The target is the Death-on-curing protein from Microbacteriaceae.

Target sequence: MSTRYVTVEEALQVIRAVHGGDPLTYIRDTVLLQFALARPAATLFGRDAYPDVHSKGAALLHSLLRNHALLDGNMRTGWVVCVLFFQLNGYEQRYDKDAQFDLILAVAAGEIEEIGAIARRLAVWFTAPQRDSGLSVSGSGNGSV

Starting minibinder sequence: MSEEKFKLIVKILVLLMDAFYENKKNGGGNKKKEKKLDEFYEKFLTITSEEDAEELLEMVEEL

The predicted pose of the binder on its target:
């Protein structure tokens, strides 16, 4: 299944909810906003820079919290967009507001910069839905044969 | 997800997040409000219909 990414239109709805007004008036740099939303799909040398959904979500969160695309509300927007990213991909969420808040603050302050570290934290709270048949979701049965 | 449900979900999540952050910055002293926020977030996680979302939004807006 291909990854479903958060669109600019969807991010604008989040910004509207955060500020209560026209979202365009709260965007400092539309290019930075678009870059943050596109980062999860980035490729390096012909392959995904962020190969799994958690690393894609981590890249999204990191960019939104750090690149200052908005005049205000970067933390709230970044977290809400991140949550929506997982929801749009059918992920289940576990509630842990204190740990989630601590992650948001640490990333925004530059205390956690490694995408892998962020992704491991997100994986505690966002899990792919369970299936009835087998638990293998990788190439363990490698269908290329 | 419908556009209307999406807008409701977004607004609920933002309001809960704002309320939690405000309470936490005040030293987390309002435990009754924190317990309500936890209950509302658990309800948020179980929303399956637009009607459920509308009901929760009304409750959250009254905090």
């Amino acid at each position: 299944m291909s990854t479903r990414y958060v669109t600019v239109e969807e991010a604008l709805q989040v910004i509207r909810a955060v500020h209560g007004g026209d979202p365009l008036t709260y965007i400092r740099d539309t290019v930075l906003l678009q870059f943050a939303l596109a980062r999860p799909a980035a490729t390096l040398f012909g392959r995904d820079a962020y190969p799994d959904v958690h690393s894609k979500g981590a890249a999204l969160l990191h960019s939104l919290l750090r690149n200052h695309a908005l005049l205000d509300g970067n933390m709230r927007t970044g977290w809400v967009v991140c949550v929506l990213f997982f929801q749009l991909n059918g992920y289940e969420q576990r509630y842990d507001k204190d740990a989630q808040f601590d992650l948001i603050l640490a990333v925004a302050a530059g205390e956690i910069e490694e995408i892998g570290a962020i992704a491991r934290r997100l994986a505690v709270w966002f899990t792919a839905p369970q299936r009835d048949s087998g638990l293998s979701v990788s190439g363990s049965g490698n269908g290329s044969v | 997800m419908s556009e209307e449900k999406f807008k409701l979900i977004v607004k609920i999540l933002v309001l809960l997040m704002d309320a939690f952050y405000e309470n936490k910055k005040n030293g987390g002293g309002n435990k009754k409000k924190e317990k309500k926020l936890d209950e509302f977030y658990e309800k948020f996680l179980t929303i399956t219909s637009e009607e459920d979302a509308e009901e929760l939004l009304e409750m959250v807006e009254e905090l």

All structures and outcomes described here are computed predictions, and none is an experimental measurement.

## Variant 1: p.Tyr21Glu

Tyr21, in the binder's first helix, rests against target Arg76 and Phe101. What happens when glutamate takes its place?

Result: The variant is far inferior by the score, and the starting design remains the running best. No reliable pose emerges, so its contacts are unknown. Although an acid might pair with Arg76, its charge is probably unwelcome beside the nonpolar ring of Phe101.

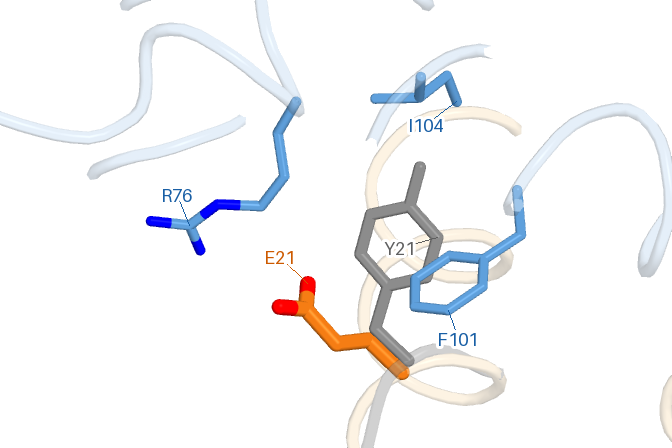
Binder p.Tyr21Glu is laid onto the earlier design's pose, with the old side chain gray, the new one orange, and target Arg76, Phe101 and Ile104 blue. Here and below, any dashes link polar atoms that lie close in one sampled model; the description keeps to bonds found in a majority of the models.

## Variant 2: p.Tyr41Phe

In the binder's second helix, Tyr41 lies against target Gln93 and Tyr95 and hydrogen-bonds to Gln93. Phenylalanine lacks only the hydroxyl. Does that matter?

Result: By the score, this variant is inferior to the running best. Phe41 still meets Tyr95 but loses Gln93, which suggests that the hydroxyl provides a useful link in this design.

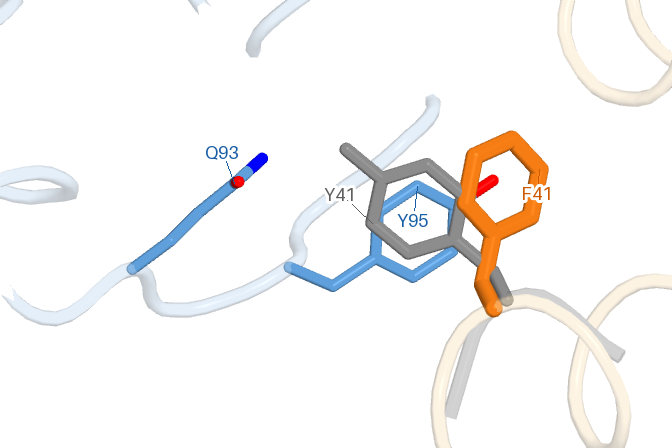
Binder p.Tyr41Phe is shown with target Gln93 and Tyr95.

## Variant 3: p.Tyr41Leu

What if binder Tyr41, with its contacts to target Gln93 and Tyr95, becomes leucine instead?

Result: Leucine is far inferior to the running best by the score. Like phenylalanine, it keeps only Tyr95, so the partners alone do not explain the larger drop. A flat ring may fit against Tyr95 better than a branched chain.

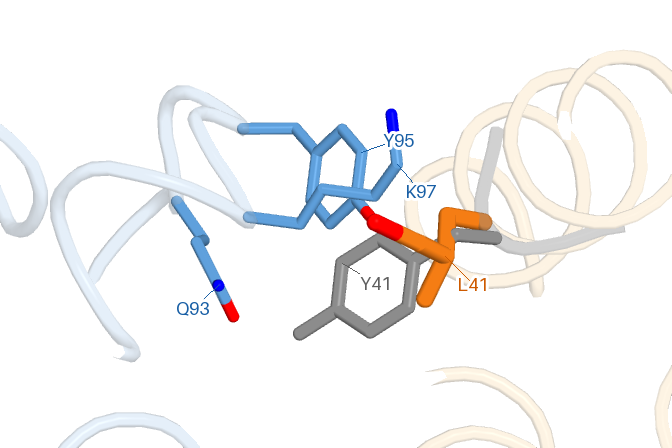
Binder p.Tyr41Leu is shown with target Gln93, Tyr95 and Lys97.

## Variant 4: p.Ile9Leu

Ile9, in the binder's first helix, only grazes target Leu84 and Gln87. How does its isomer leucine compare?

Result: It is far inferior by the score, and the binder cannot be placed with confidence. Such light contacts do not account for this. Moving the side chain's branch perhaps disturbs the binder's own packing.

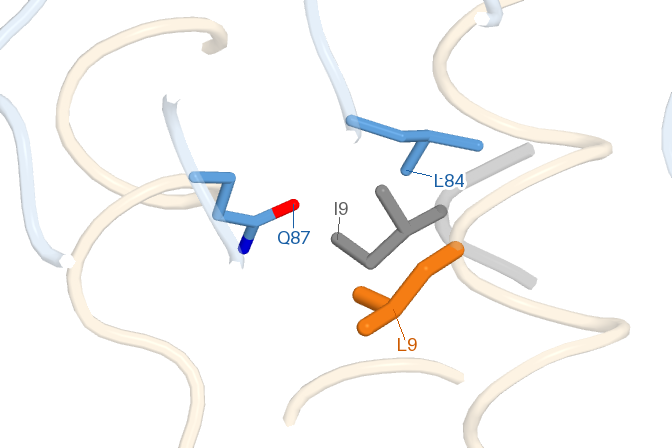
Binder p.Ile9Leu appears beside target Leu84 and Gln87.

## Variant 5: p.Glu42Val

Glu42, in the binder's second helix, leans on target Tyr95. What does a shorter, nonpolar valine do here?

Result: The substitution leaves the design inferior by the score. Val42 makes no lasting contact with the target, probably because it lacks glutamate's reach. Valine is also less suited to a helix.

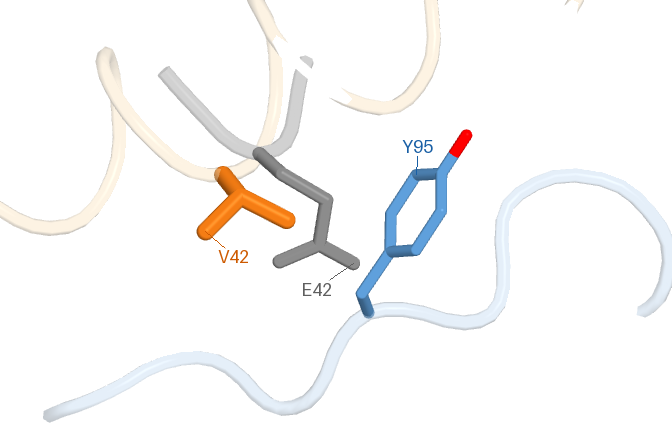
Binder p.Glu42Val is shown with target Tyr95.

## Variant 6: p.Tyr21Ile

Return to binder Tyr21, which lies against target Arg76 and Phe101. How does isoleucine fare in its place?

Result: This variant is superior by the score and becomes the running best, carrying Ile21 forward. The new residue touches Arg76, with no steady contact to Phe101, so added contacts do not explain the gain. A compact hydrophobic group may suit the site better than a bulky ring or a charge.

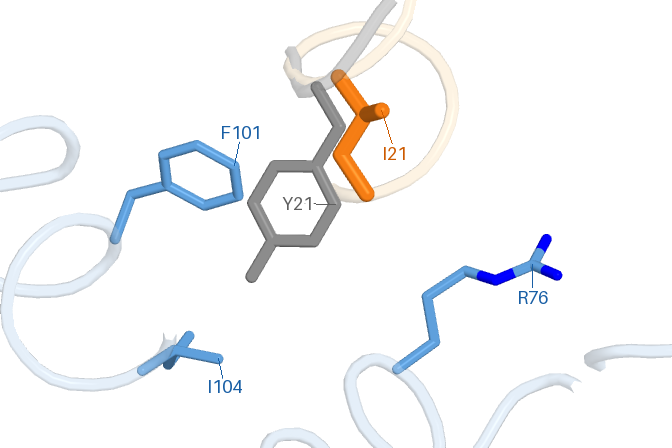
Binder p.Tyr21Ile appears with target Arg76, Phe101 and Ile104.

## Variant 7: p.Phe20Asp

Phe20, in the binder's first helix, sits against target Lys97 and Phe101. What follows from putting aspartate near that lysine?

Result: The design is inferior by the score. Asp20 keeps Lys97, loses Phe101 and sits near the negative target Asp98. Elsewhere, binder Leu13 leaves target Leu84, binder Glu34 stops packing against Lys97, and binder Tyr41 loses its hydrogen bond to target Gln93. Repulsion and looser packing probably both count in this setting.

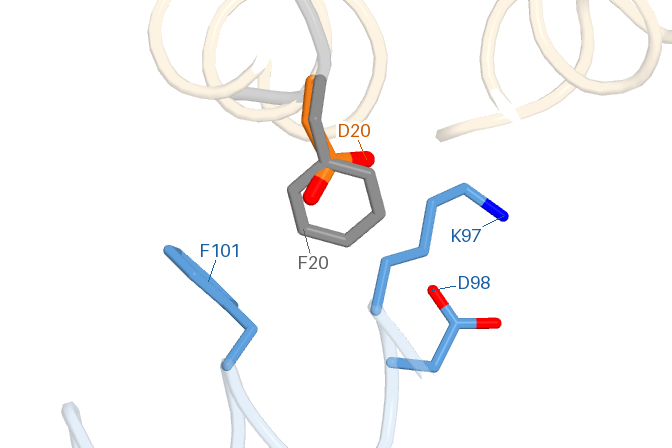
Binder p.Phe20Asp is shown with target Lys97, Asp98 and Phe101.

## Variant 8: p.Asp18Asn, p.Phe20Asp, p.Tyr41Phe

Binder Asp18, in the first helix, forms a salt bridge with target Arg76. Binder Phe20 meets target Lys97 and Phe101, and binder Tyr41 hydrogen-bonds to target Gln93. What if they become asparagine, aspartate and phenylalanine, respectively?

Result: The combination is far inferior by the score and yields no dependable pose. Neutralizing Asp18 may add to the costs seen earlier for the other two, but its share cannot be separated.

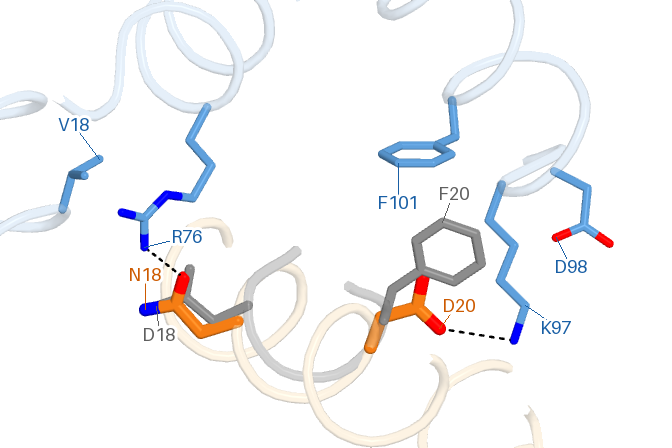
Binder p.Phe20Asp and p.Asp18Asn appear with target Val18, Arg76, Lys97, Asp98 and Phe101.

## Variant 9: p.Glu34Lys

Glu34, in the binder's second helix, lies along target Lys97 and forms a salt bridge with it, but is also near the negative target Asp98. What does reversing its charge do?

Result: By the score, the reversal is far inferior. Lys34 puts a positive charge close to Lys97, and binder Leu13 loses target Leu84. Pairing with Lys97 apparently matters more than relieving repulsion from Asp98.

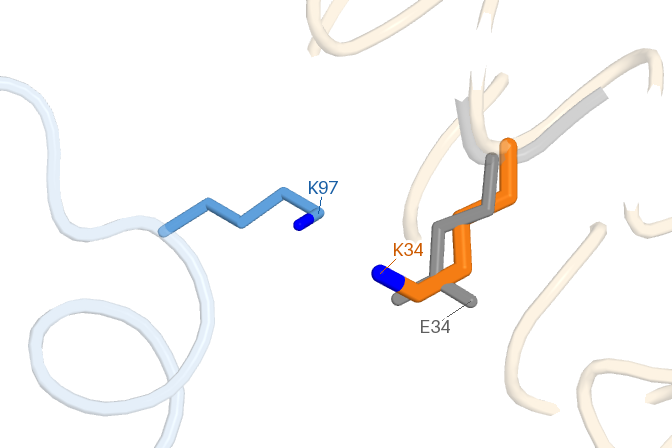
Binder p.Glu34Lys is shown beside target Lys97.

## Variant 10: p.Asp18Tyr

Binder Asp18 pairs with target Arg76, and aromatic rings can also interact with arginine. How does tyrosine compare?

Result: Tyrosine is far inferior by the score, with no trustworthy placement of the binder. The likely cause is the missing salt bridge, though the added bulk may contribute.

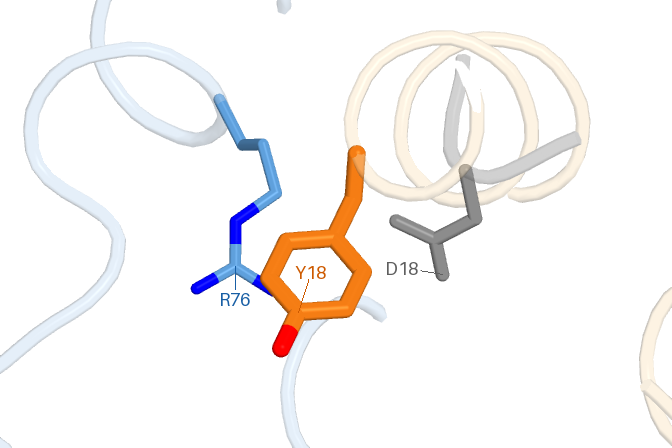
Binder p.Asp18Tyr is shown beside target Arg76.

## Variant 11: p.Ile9Val, p.Val10Leu, p.Lys24Tyr

Along the binder's first helix, Ile9 brushes target Leu84 and Gln87, while Val10 meets target Val14 and Leu84. Binder Lys24 forms a salt bridge with target Asp98 and touches target Phe101. What comes of valine, leucine and tyrosine at these positions?

Result: Together they are far inferior by the score, and the pose is uncertain. Tyrosine cannot keep the salt bridge, and the other changes may upset packing, but no single cause is isolated.

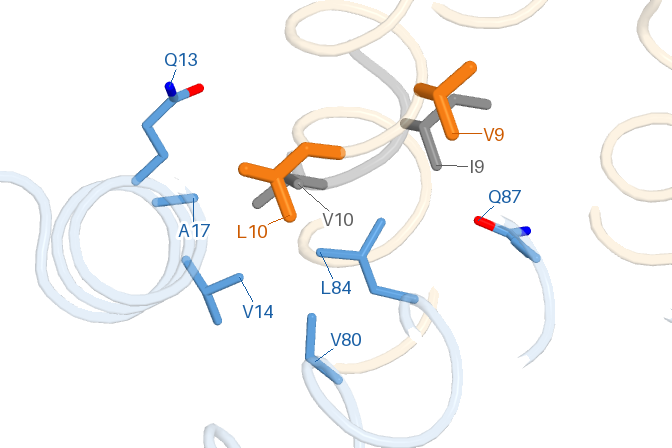
Binder p.Val10Leu and p.Ile9Val appear with target Gln13, Val14, Ala17, Val80, Leu84 and Gln87.

## Variant 12: p.Phe6Asn

Early in the binder's first helix, Phe6 lies across target Glu10, Gln13 and Leu84. Does asparagine suit these partly polar neighbors?

Result: The variant is far inferior by the score and has no reliable pose. The ring probably covers Leu84 and the carbon portions of the polar side chains in a way that a small amide cannot.

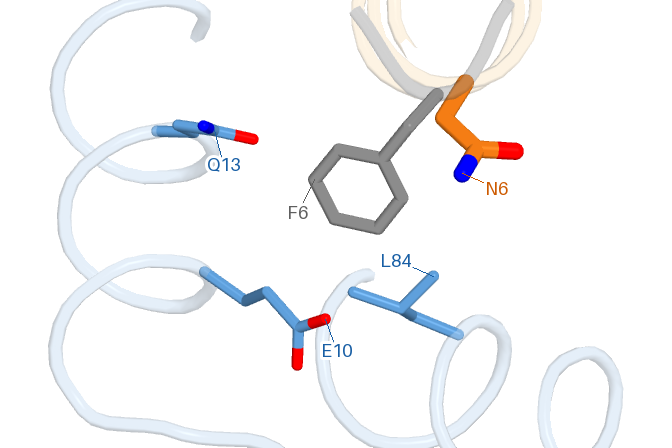
Binder p.Phe6Asn is shown with target Glu10, Gln13 and Leu84.

## Variant 13: p.Val10Ile, p.Lys24Arg, p.Tyr41His

Binder Val10 touches target Val14 and Leu84, binder Lys24 engages target Asp98 and Phe101, and binder Tyr41 meets target Gln93 and Tyr95. What happens when each becomes a chemical relative?

Result: By the score, the set is inferior. Ile10 adds target Gln13, and Arg24 adds a salt bridge to target Asp102, while His41 keeps only Tyr95. Losing the hydrogen bond to Gln93 or enlarging position 10 may outweigh the additions, but this variant cannot tell us which.

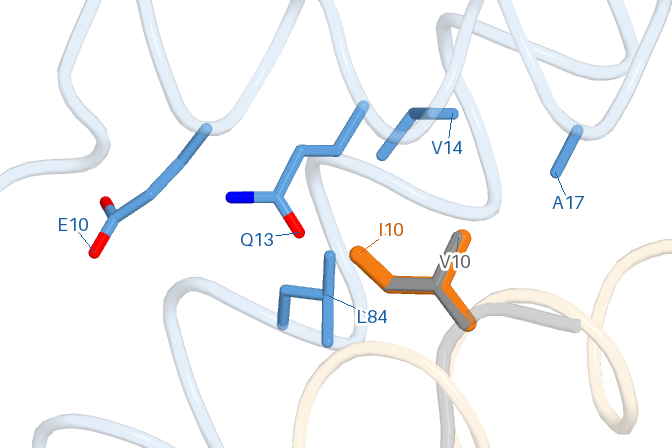
Binder p.Val10Ile appears with target Glu10, Gln13, Val14, Ala17 and Leu84.

## Variant 14: p.Met17Glu

Met17, in the binder's first helix, nestles against target Arg76 and Trp79. How does glutamate, similar in length but charged, fare there?

Result: It is far inferior by the score. Glu17 retains Trp79 but loses Arg76, despite their opposite charges. Binder Phe44 gains target Gln87, while binder Glu34 loses its contacts with target Lys97 and its proximity to target Asp98. Burying a charge beside tryptophan is a plausible cost.

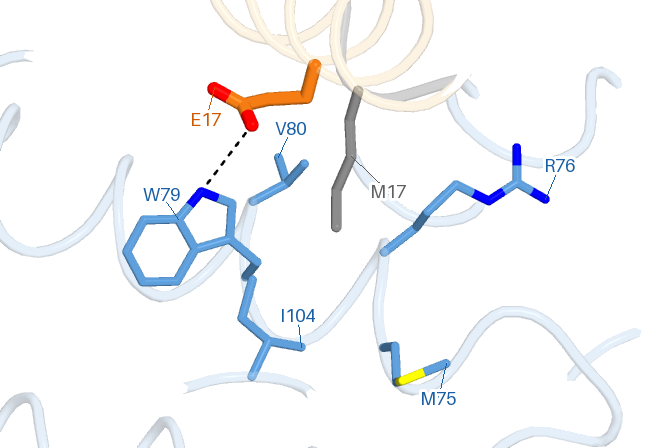
Binder p.Met17Glu is shown with target Met75, Arg76, Trp79, Val80 and Ile104.

## Variant 15: p.Phe44Tyr

In the running best, Phe44 of the binder's second helix only skims target Gln87 and Gln93. What does adding a hydroxyl do?

Result: Superior by the score, this variant becomes the running best, with Tyr44 joining Ile21. Tyr44 rests against both glutamines and hydrogen-bonds to each. Binder Met1 also reaches Gln87, while binder Tyr41 stops packing against Gln93. The gain likely comes from giving the two amides a polar partner.

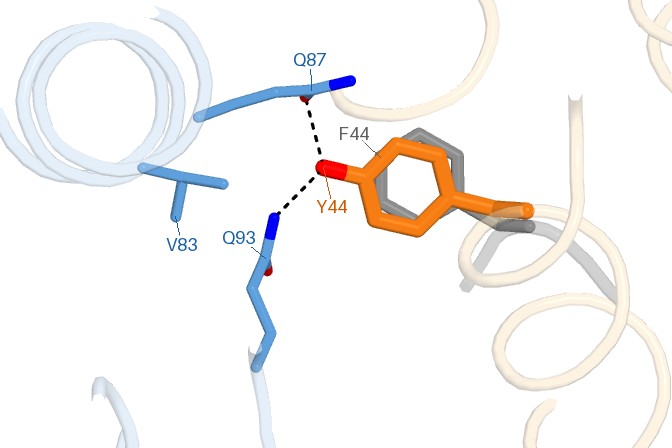
Binder p.Phe44Tyr appears with target Val83, Gln87 and Gln93.

## Variant 16: p.Val10Ala, p.Phe20Asp, p.Lys24Arg

Binder Val10 contacts target Val14 and Leu84, binder Phe20 contacts target Lys97 and Phe101, and binder Lys24 pairs with target Asp98. What do alanine, aspartate and arginine do together?

Result: The combination is superior by the score, and all three pass into the running best. Ala10 and Asp20 make only glancing contacts, while Arg24 keeps the salt bridge and lies against Phe101. Binder Met1 and Phe6 gain target Leu88, Phe6 also gains target Val14, and binder Leu13 loses Leu84.

Alanine may let the helix settle differently, and arginine may cover Phe101 in place of Phe20. None can take the credit individually, and p.Phe20Asp alone is inferior in variant 7.

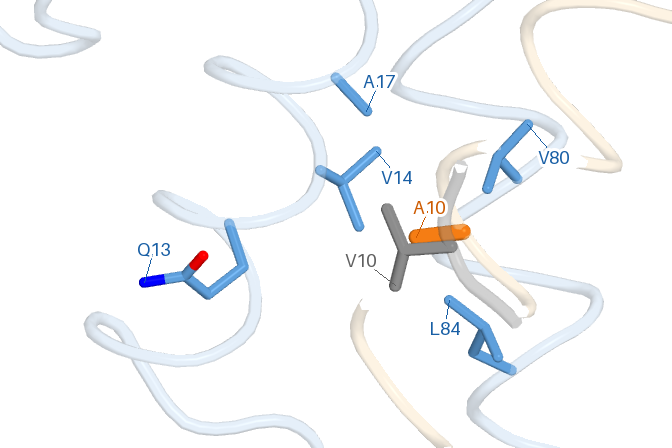
Binder p.Val10Ala is shown with target Gln13, Val14, Ala17, Val80 and Leu84.

## Variant 17: p.Asp52Glu

Asp52, in the binder's third helix, has no persistent contact with the target. Does lengthening it to glutamate make a difference?

Result: The two designs are about level by the score, so the running best keeps Asp52. Glu52 also stays clear of the target and has the same charge, which probably explains the tie.

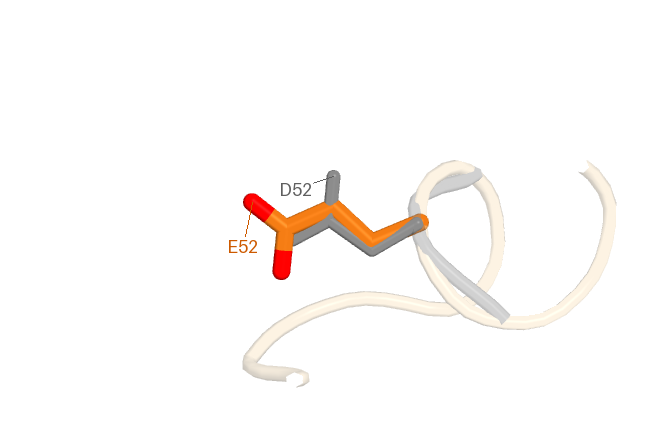
Binder p.Asp52Glu is shown with no target residue near enough to draw.

## Variant 18: p.Tyr41Phe

Binder Tyr41 now rests only on target Tyr95. What does removing its hydroxyl do in this setting?

Result: The variant is comparable by the score, and Tyr41 stays. Phe41 keeps Tyr95, although binder Ile21 loses a contact that it has with target Phe101 in the running best. Unlike in variant 2, there is no hydrogen bond from position 41 to target Gln93 to lose, which likely makes the hydroxyl dispensable.

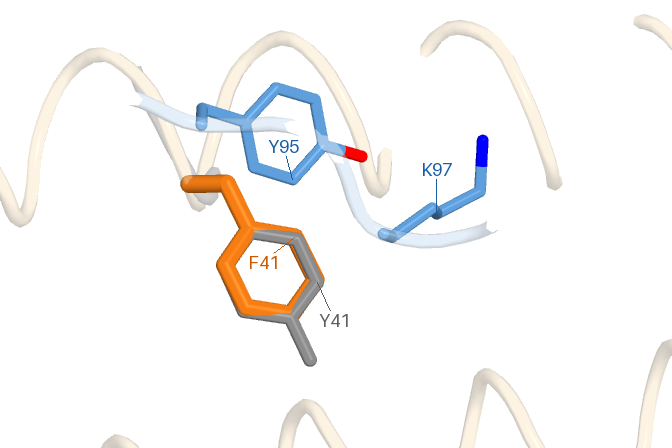
Binder p.Tyr41Phe appears with target Tyr95 and Lys97.

## Variant 19: p.Val14Phe, p.Tyr41Met, p.Glu42Leu

Binder Val14, in the first helix, fits against target Ala17, Val18 and Val80. Binder Tyr41 touches target Tyr95, and binder Glu42 now has no steady target partner. How do phenylalanine, methionine and leucine fare in their places?

Result: By the score, they are far inferior. Phe14 meets Val18 and target Arg76 but leaves Ala17 and Val80. Met41 keeps Tyr95, which Leu42 only brushes. Binder Ala10 and Met17 gain target Val14 and Ile104, respectively. Crowding by Phe14 or the missing ring at position 41 could be responsible.

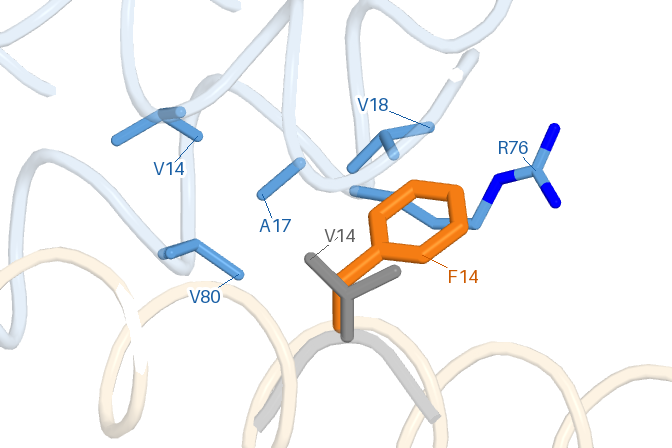
Binder p.Val14Phe is shown with target Val14, Ala17, Val18, Arg76 and Val80.

## What the predictions favor

The overall best is variant 16, which carries p.Val10Ala, p.Phe20Asp, p.Tyr21Ile, p.Lys24Arg and p.Phe44Tyr. It is far superior to the starting design by the score, and its interface is predicted with confidence.

Final sequence: MSEEKFKLIAKILVLLMDADIENRKNGGGNKKKEKKLDEFYEKYLTITSEEDAEELLEMVEEL

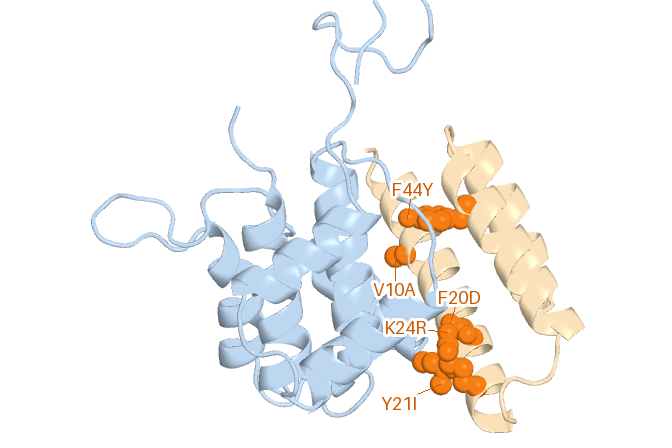
The final complex shows the target in pale blue and the binder in pale orange, with side chains that differ from the start as orange spheres.

The predictions favor a hydrophobic face on the binder's first helix. Its Phe6 covers target Glu10, Gln13, Val14, Leu84 and Leu88, and its Leu13 and Val14 meet the patch around target Val80. Binder Met17 lies against target Trp79, and the compact binder Ile21 against target Arg76 and Phe101. Isoleucine is preferred to leucine at binder position 9, while binder Ala10, Asp20 and Arg24 are supported only as a set.

Around this face, complementary charges are favored: binder Asp18 with target Arg76, binder Arg24 with target Asp98, and binder Glu34 and Asp38 with target Lys97. The second helix does best with tyrosine or phenylalanine at position 41 against target Tyr95, and tyrosine at 44 to hydrogen-bond with target Gln87 and Gln93.

The predictions disfavor acids at binder positions 17 and 21, a small polar residue at 6, a positive charge at 34 and replacement of the acid at 18. Extra bulk at 10 or 14 is also suspect, although it appears only alongside other substitutions.